Engineer: What is the starting design, and how does it sit on its target, the PLD phosphodiesterase domain-containing protein from Halobacteria?

Target sequence: MSWLMPALTREIKQAENSITLLVPFFEADGFSHLEDVLLAALERGVEVTFVSRYLMDSDSYNRTVLKSFAERAEDRDVEPALLRFVDYTQWDADVPQQQRRQSGATPAFTLHSKVIVFDNSKAYVGSANVTDYGFEHYLETGILLEGPPVDSFRDLVWFLFESDAASSVSLLD

Starting minibinder: DDDDGVVDLDLNIDYDRENGILTITIKVPEENIDVLDFLMDVFMGLLKENATLLKSEITRDGNEVTAKLIFKKK

Predicted complex (target, then binder):
Amino acid sequence: MSWLMPALTREIKQAENSITLLVPFFEADGFSHLEDVLLAALERGVEVTFVSRYLMDSDSYNRTVLKSFAERAEDRDVEPALLRFVDYTQWDADVPQQQRRQSGATPAFTLHSKVIVFDNSKAYVGSANVTDYGFEHYLETGILLEGPPVDSFRDLVWFLFESDAASSVSLLD
Amino acid sequence: DDDDGVVDLDLNIDYDRENGILTITIKVPEENIDVLDFLMDVFMGLLKENATLLKSEITRDGNEVTAKLIFKKK
Repeated sequence: MSWLMPALTREIKQAENSITLLVPFFEADGFSHLEDVLLAALERGVEVTFVSRYLMDSDSYNRTVLKSFAERAEDRDVEPALLRFVDYTQWDADVPQQQRRQSGATPAFTLHSKVIVFDNSKAYVGSANVTDYGFEHYLETGILLEGPPVDSFRDLVWFLFESDAASSVSLLD
Repeated sequence: DDDDGVVDLDLNIDYDRENGILTITIKVPEENIDVLDFLMDVFMGLLKENATLLKSEITRDGNEVTAKLIFKKK
């Protein structure tokens, strides 16, 4: 039924240089299917960068999932420089951090889609239409893009990383 | 539903780092204009925090539709 996991697994296995995952909200079971193949990519020397939200918030699910993944990579003696985490959260500067946690405040801006860039030359772009009825009702709609010069997505990745909204995060300290 | 989600289209992304200008050009056949609309929404959502939209233009040449998005880095 789902074409998505085999396709993403194939692209991760084929990546030679870099994988950049822009995942604003992790689903309970979606990421677990990709963990082993992403660890294998890291062991091959492929750089893996996660761009997500709320990675500086100790209560966030995104931080919990990615911290667990980082610990698995450390256990495999993956070169630390290959695995990077970027917090891409736009918080309204006028909303105090304390109120955000107490009230369950939503940031002023959120990414609505998953984007995975492979070797700066391919990108998966998909909608995260996850039902609340469990992971087996996880419906993915998306497309795989190829740009016609090599590294066509490099410029997009650079633009995003040079943003004031992007902050590098260490999850293993 | 049996499609594997792979779409070949003409996409160009150019970041002029000196001037802070990101230009995204997407060309699709007219029958795939829904893909074009989807991609425009994705790039707008992705870049909203980093950039000011300078231009959003859709043009047609025969059965080919081209979108051009130009962003200025804040």

Analyst: Its first helix lies against the target's V125, I143 and L145 and reaches Y88 and R53. Its strands meet a helical stretch of the target from F153 to E162, and its N-terminal loop makes backbone hydrogen bonds with the target's L144. Structures and outcomes alike are computed, with nothing measured in a lab. Each variant is compared with the best design so far, called the reference.

Engineer: True or false: L22F+F38A+L46E would boost the binder's affinity.

Analyst: False; predicted affinity goes down. In the reference, the binder's L22 rests on the target's F159, F38 covers the target's V125 and G126, and L46's backbone hydrogen-bonds to the target's Y88. The variant has no reliable placement. Added bulk, lost nonpolar surface or a charge in greasy surroundings could each be responsible.

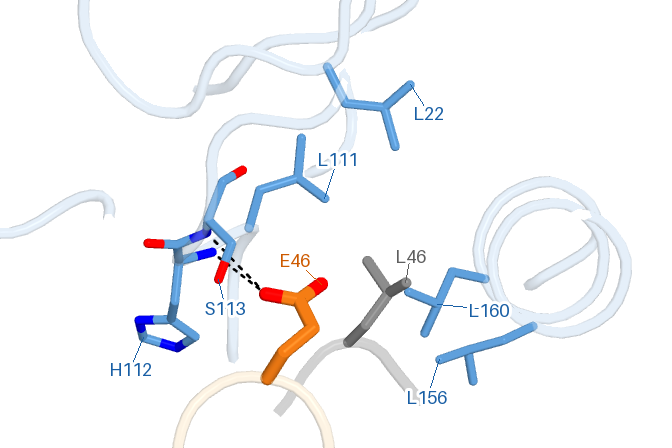
L46E near the target's L22, S113 and L156, with the old side chain gray, the new one orange and target residues blue. Each close-up shows one of several predicted models, with close polar atoms joined by dashes; the text goes by what most predictions agree on, which may be fewer bonds.

Engineer: Does E49Q favour or disfavour binding?

Analyst: Neither, by prediction. E49, on the binder's helix, forms a salt bridge with the target's R53 and leans on its Q90 and F109. Neutral glutamine only grazes Q90, so that charge pair seems to contribute little overall. The reference stays.

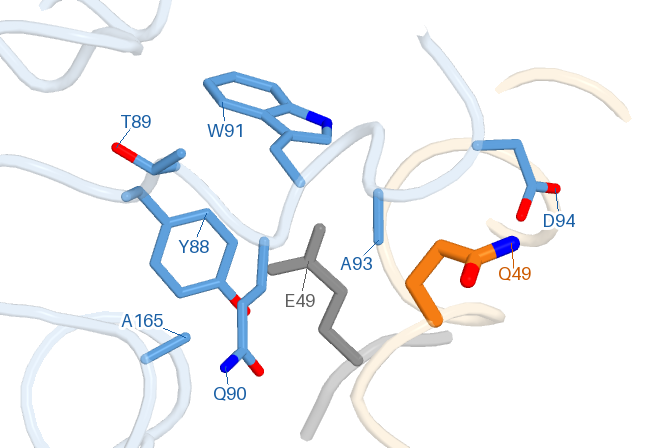
E49Q beside the target's Y88, Q90 and W91.

Engineer: Pick the word for the L39K variant's binding: stronger or weaker?

Analyst: Weaker, as modelled. The binder's helix sets L39 against the target's V125, I143 and L145. With lysine, no dependable pose emerges, probably because these hydrocarbon side chains offer a charged group nothing in exchange for the water it gives up.

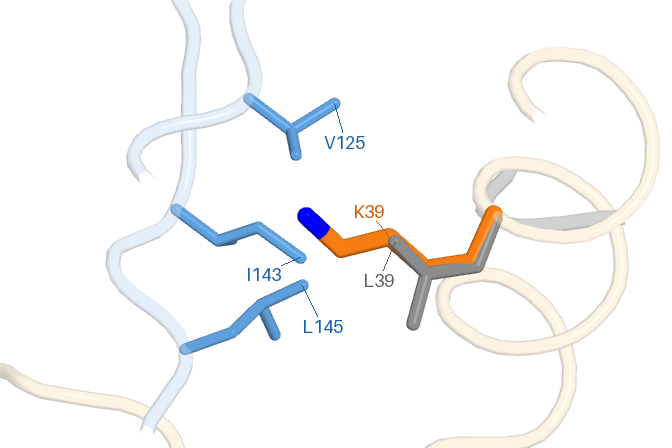
L39K laid onto the earlier design's pose, with the target's V125, I143 and L145.

Engineer: Is K73Q expected to increase affinity?

Analyst: Yes, an increase is expected, and this becomes the reference. K73, on the binder's fourth strand, touches the target's F159 and holds its E162 by a salt bridge and a backbone hydrogen bond. Glutamine gives up E162, stays against F159 and hydrogen-bonds to the F159 backbone.

Elsewhere, the binder's I13 gains a backbone hydrogen bond to the target's S152 and contact with D155, and the binder's L22 reaches the target's L156. Some helix contacts lapse, including the binder's F38 with the target's V125. The shorter, neutral side chain may let the strands settle more snugly.

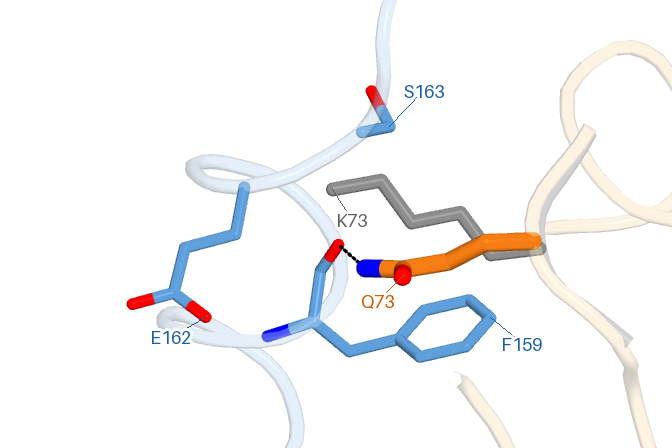
K73Q with the target's F159, E162 and S163, the old binder laid onto the new pose.

Engineer: True or false: D41S would boost affinity.

Analyst: False; computed affinity stays level, and the edit is not kept. Aspartate and serine at this helix position both just brush the target's S113. The binder's L46 gains the target's L156 while its L47 loses the target's L160, apparently an even trade.

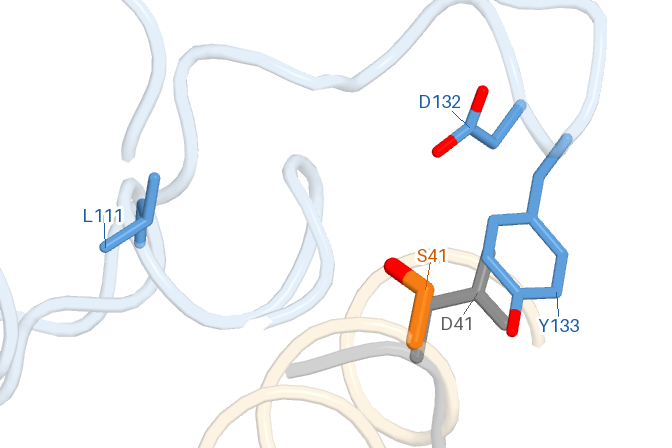
D41S near the target's L111, D132 and Y133.

Engineer: Does F43I favour or disfavour binding?

Analyst: It strongly disfavours predicted binding. F43 extends from the binder's helix onto the target's F153, and with isoleucine the complex cannot be placed with confidence. Being hydrophobic seems insufficient here: isoleucine lacks the ring's reach and flat face, and its branching near the backbone suits a helix less well.

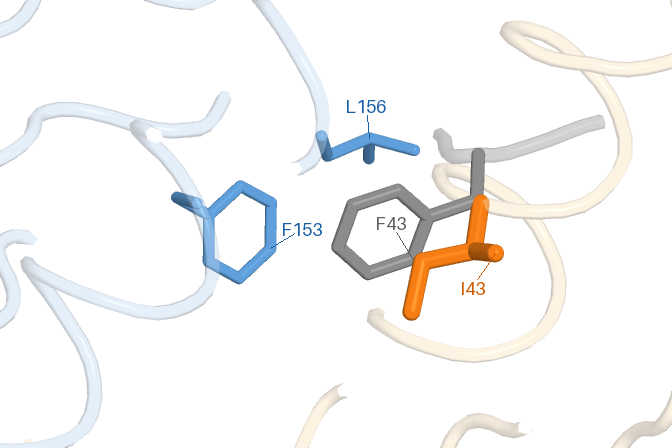
F43I with the target's F153 and L156.

Engineer: Stronger or weaker binding for V42I?

Analyst: Neither; about equal in the prediction, so valine stays. V42, in the binder's helix, touches the target's V125 and makes a backbone hydrogen bond to its S113. Isoleucine lies against S113, V125 and G126 without that bond. There appears to be room for an extra carbon, but no net reward.

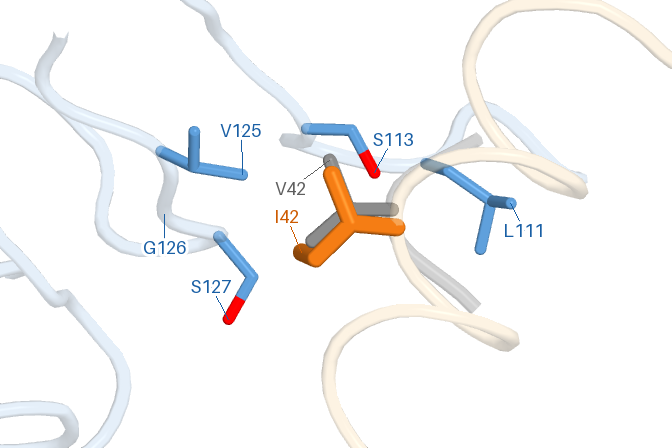
V42I among the target's S113, V125 and G126.

Engineer: Is L11I+I13L+Q73W expected to increase affinity?

Analyst: No; a large decrease is expected. On the binder's first strand, L11 meets the target's F153 and I13 fits among its S152, F153, D155 and L156, while the binder's Q73 bonds to the target's F159 backbone. The variant finds no convincing pose. Shifted branching could spoil the strand's fit, or tryptophan could be too bulky; these effects cannot be separated here.

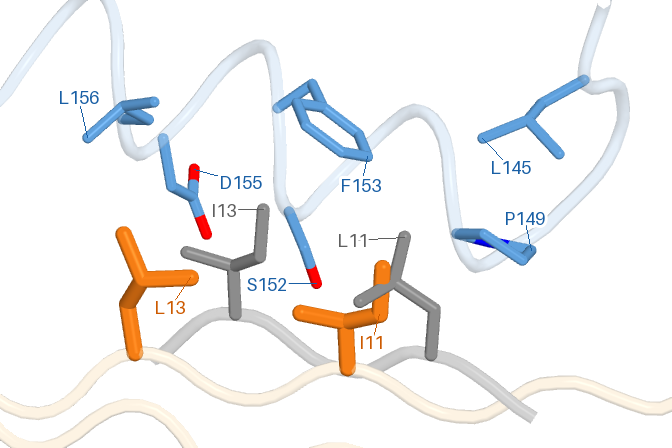
I13L and L11I with the target's S152, F153 and L156.

Engineer: True or false: Y15R+R17F+K74L would boost affinity.

Analyst: False; modelled affinity falls sharply. The binder's Y15 lies across the target's D155, W158 and F159 and hydrogen-bonds to its E162, which also pairs with the binder's R17. The terminal K74 touches the target's Q90. The variant's placement is uncertain. Exchanging the ring and the charge plausibly leaves each facing an unsuitable partner, though K74L may contribute too.

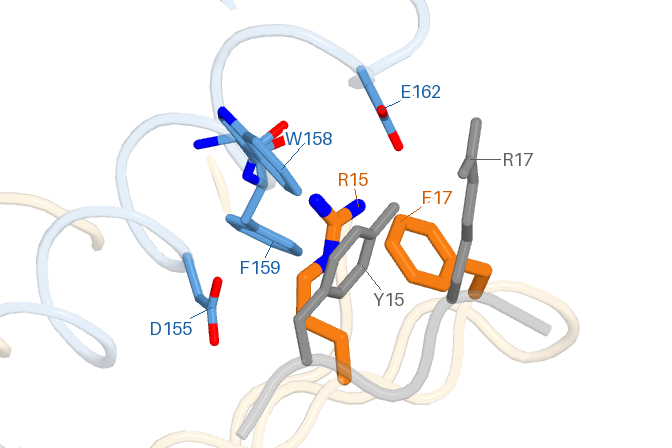
Y15R and R17F by the target's D155, W158, F159 and E162.

Engineer: Does R17Y+L22F+D34E favour or disfavour binding?

Analyst: It is predicted to disfavour binding heavily, and no trustworthy pose remains. Tyrosine cannot supply the charge that the binder's R17 offers the target's E162. Phenylalanine may crowd the spot where the binder's L22 meets the target's L156 and F159. D34, in the helix, has no lasting target contact, which makes it a less likely cause.

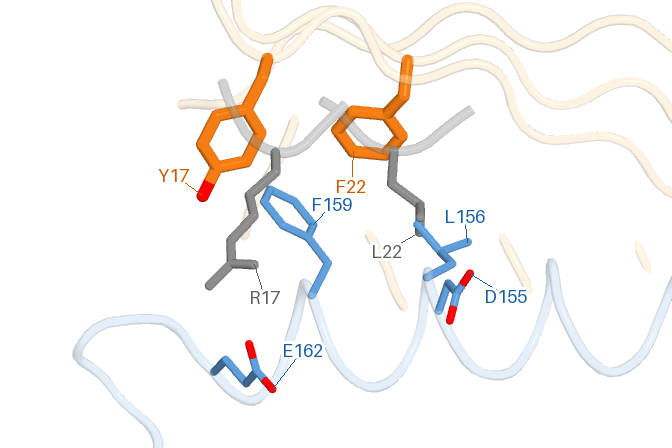
L22F and R17Y with the target's L156, F159 and E162.

Engineer: Stronger or weaker for F38W+L47I+N50E?

Analyst: Much weaker, by prediction. The binder's F38 lies over the target's G126, S127, T141 and G142, and its L47 meets the target's L156, F159 and L160. Its N50 hydrogen-bonds to the target's R53 and Y88 backbone. The variant has no well-defined pose. A larger ring, altered branching or the loss of asparagine's hydrogen-bond donor might each upset the helix's fit.

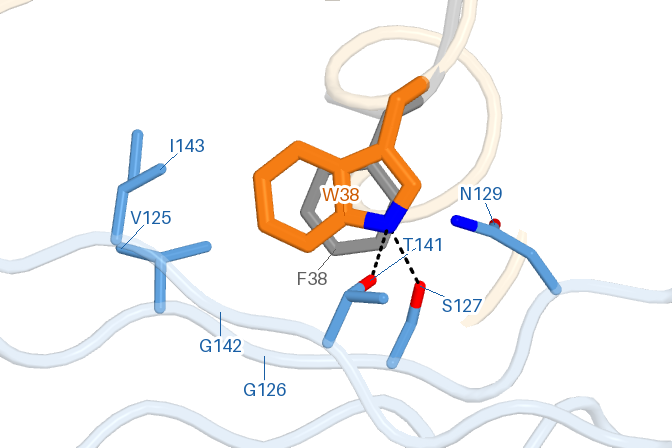
F38W over the target's G126, S127, T141 and G142.

Engineer: Is Y15F expected to increase affinity?

Analyst: No; a decrease is expected. On the binder's first strand, phenylalanine keeps tyrosine's packing against the target's D155, W158, F159 and E162, and the backbone hydrogen bond to D155. Only the hydrogen bond to E162 disappears, which points to the hydroxyl as a useful part of this side chain.

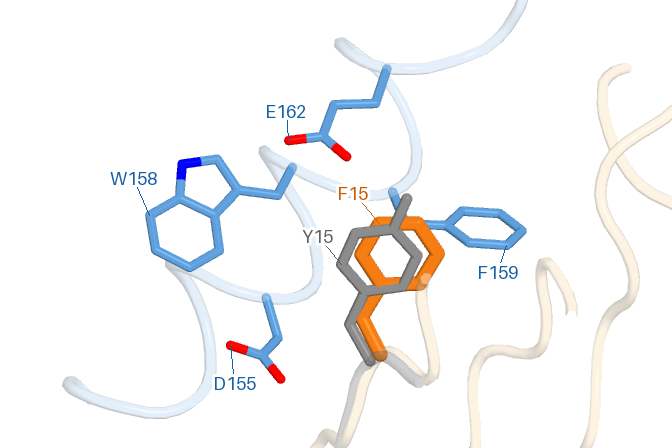
Y15F against the target's D155, W158, F159 and E162.

Engineer: True or false: A51M would boost affinity.

Analyst: False; computed affinity drops steeply. A51, on the binder's third strand, sits against the target's F159, and methionine leaves the binding position unresolved. Alanine's methyl group probably fills the available space already, so a long side chain would push the surfaces apart.

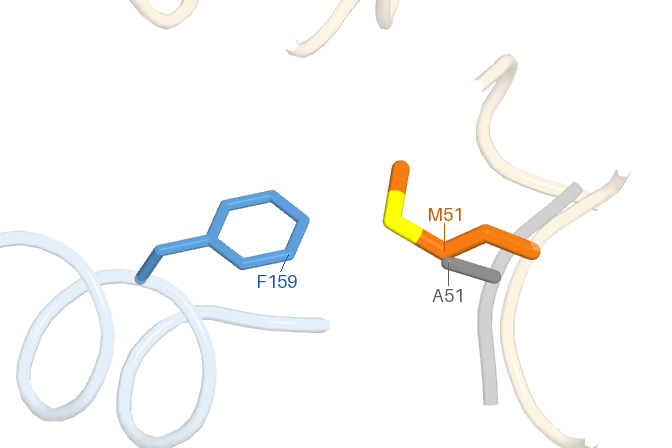
A51M next to the target's F159.

Engineer: Does I21V favour or disfavour binding?

Analyst: It is predicted to do neither, so isoleucine remains. Both side chains, on the binder's second strand, only skim the target's F159. Both also suit a strand, so the missing carbon likely matters little.

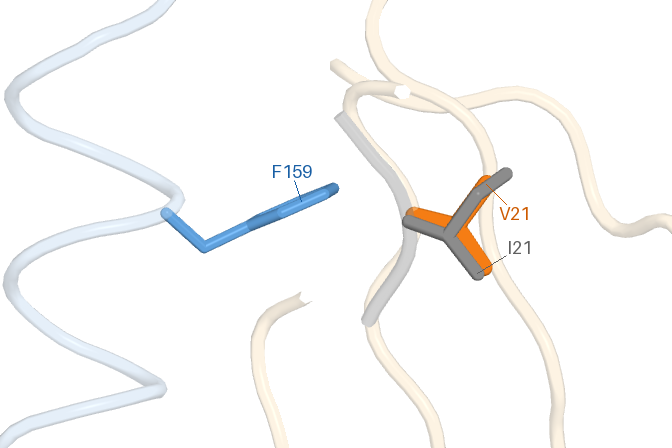
I21V near the target's F159.

Engineer: Stronger or weaker for L22M?

Analyst: Far weaker, as modelled. The binder's L22, also on the second strand, nestles against the target's L156 and F159, and methionine yields no credible pose. This spot seems to need leucine's compact, forked shape more than just a nonpolar group. That fits the declines of both variants containing L22F, although those carry other edits.

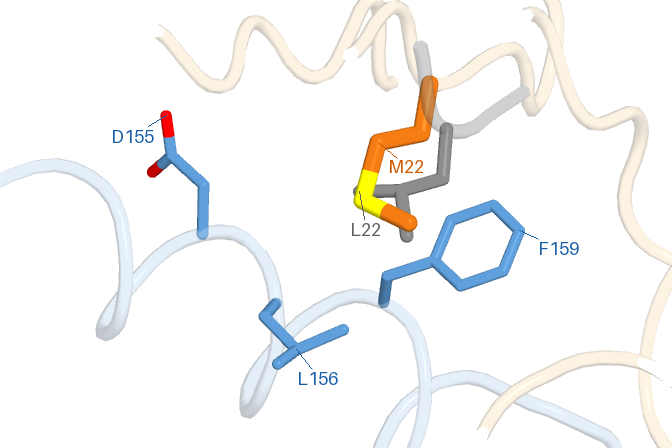
L22M with the target's D155, L156 and F159.

Engineer: Is L11I+F71L+Q73H expected to increase affinity?

Analyst: Yes, a large increase is expected, and all three edits enter the reference. The binder's I11 meets the target's F153 as leucine does, and position 71, on the fourth strand, only grazes the target's F159 with either side chain. H73 keeps glutamine's hydrogen bond to the F159 backbone and adds packing against the target's E162 and S163. The binder's L46 also gains backbone hydrogen bonds to the target's R53 and Y88.

Histidine's compact polar ring is a plausible contributor, but no variant isolates it. L11I is tolerated in this company, which shifts suspicion for the earlier decline toward I13L or Q73W.

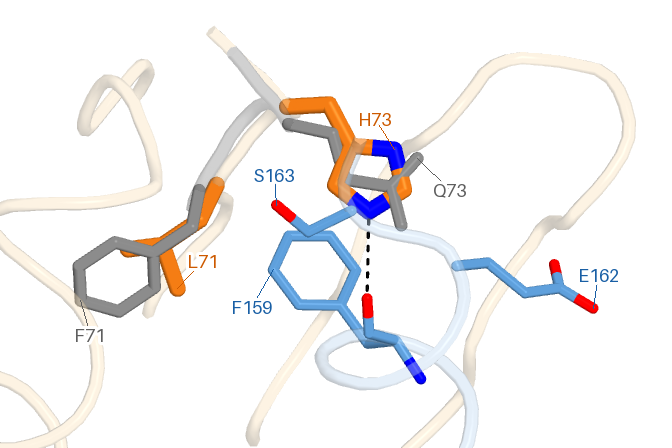
Q73H and F71L with the target's F159, E162 and S163.

Engineer: True or false: R17K+V65I+H73K would boost affinity.

Analyst: False; predicted affinity goes far down. The binder's R17 forms a salt bridge with the target's E162, whereas K17 holds no steady contact despite its matching charge. K73 touches the target's S163 and bonds to the E162 backbone, but loses histidine's hold on F159. Position 65 stays clear of the target either way.

The binder also loses Y15's hydrogen bond to E162, F38's contact with the target's T141 and L46's backbone bond to the target's R53. The two lysines are the likely causes, in unknown shares, and the reference stands.

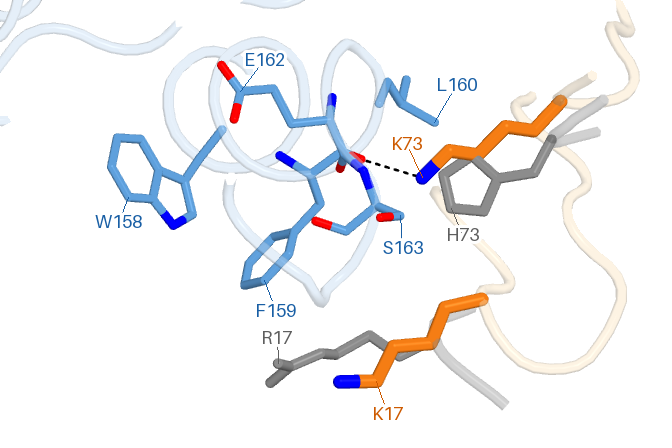
H73K and R17K around the target's F159, E162 and S163.

Engineer: Which design comes out best, and what does this target want from a binder?

Analyst: The best carries L11I+F71L+K73H relative to the start, with far better predicted binding and a confidently modelled interface.

Final sequence: DDDDGVVDLDINIDYDRENGILTITIKVPEENIDVLDFLMDVFMGLLKENATLLKSEITRDGNEVTAKLILKHK

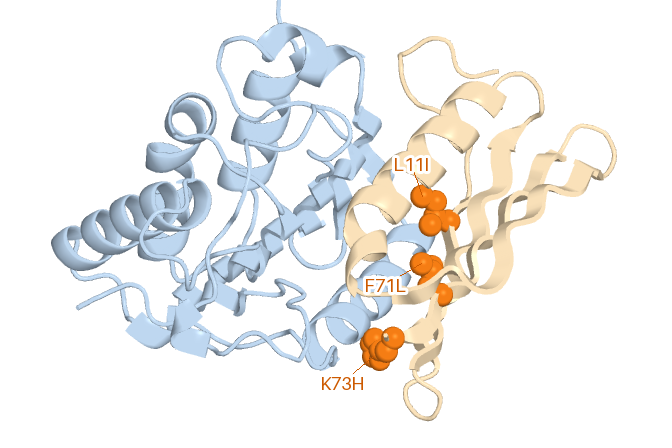
The whole final complex, target pale blue and binder pale orange, with side chains that differ from the start as orange spheres.

Analyst: The predictions favour closely fitted nonpolar side chains on the target's F153, L156 and F159. Single edits support an aromatic ring at binder position 43, leucine at 22 and a small residue at 51, while I11, I13 and L47 complete that surface. Beside it, the target's V125 and I143 call for a hydrophobic residue at binder position 39, with valine or isoleucine at 42.

Around the target's E162, the predictions favour the binder's Y15 with its hydroxyl and, less certainly, R17. Position 73 does best with histidine or glutamine, which can hydrogen-bond to the target's F159 backbone. Binder positions 21, 41 and 49 tolerate the modest changes tried. They argue against a charge at 39, bulk at 51, lysine at 73, and assuming that similar hydrophobic side chains are interchangeable at 22 or 43.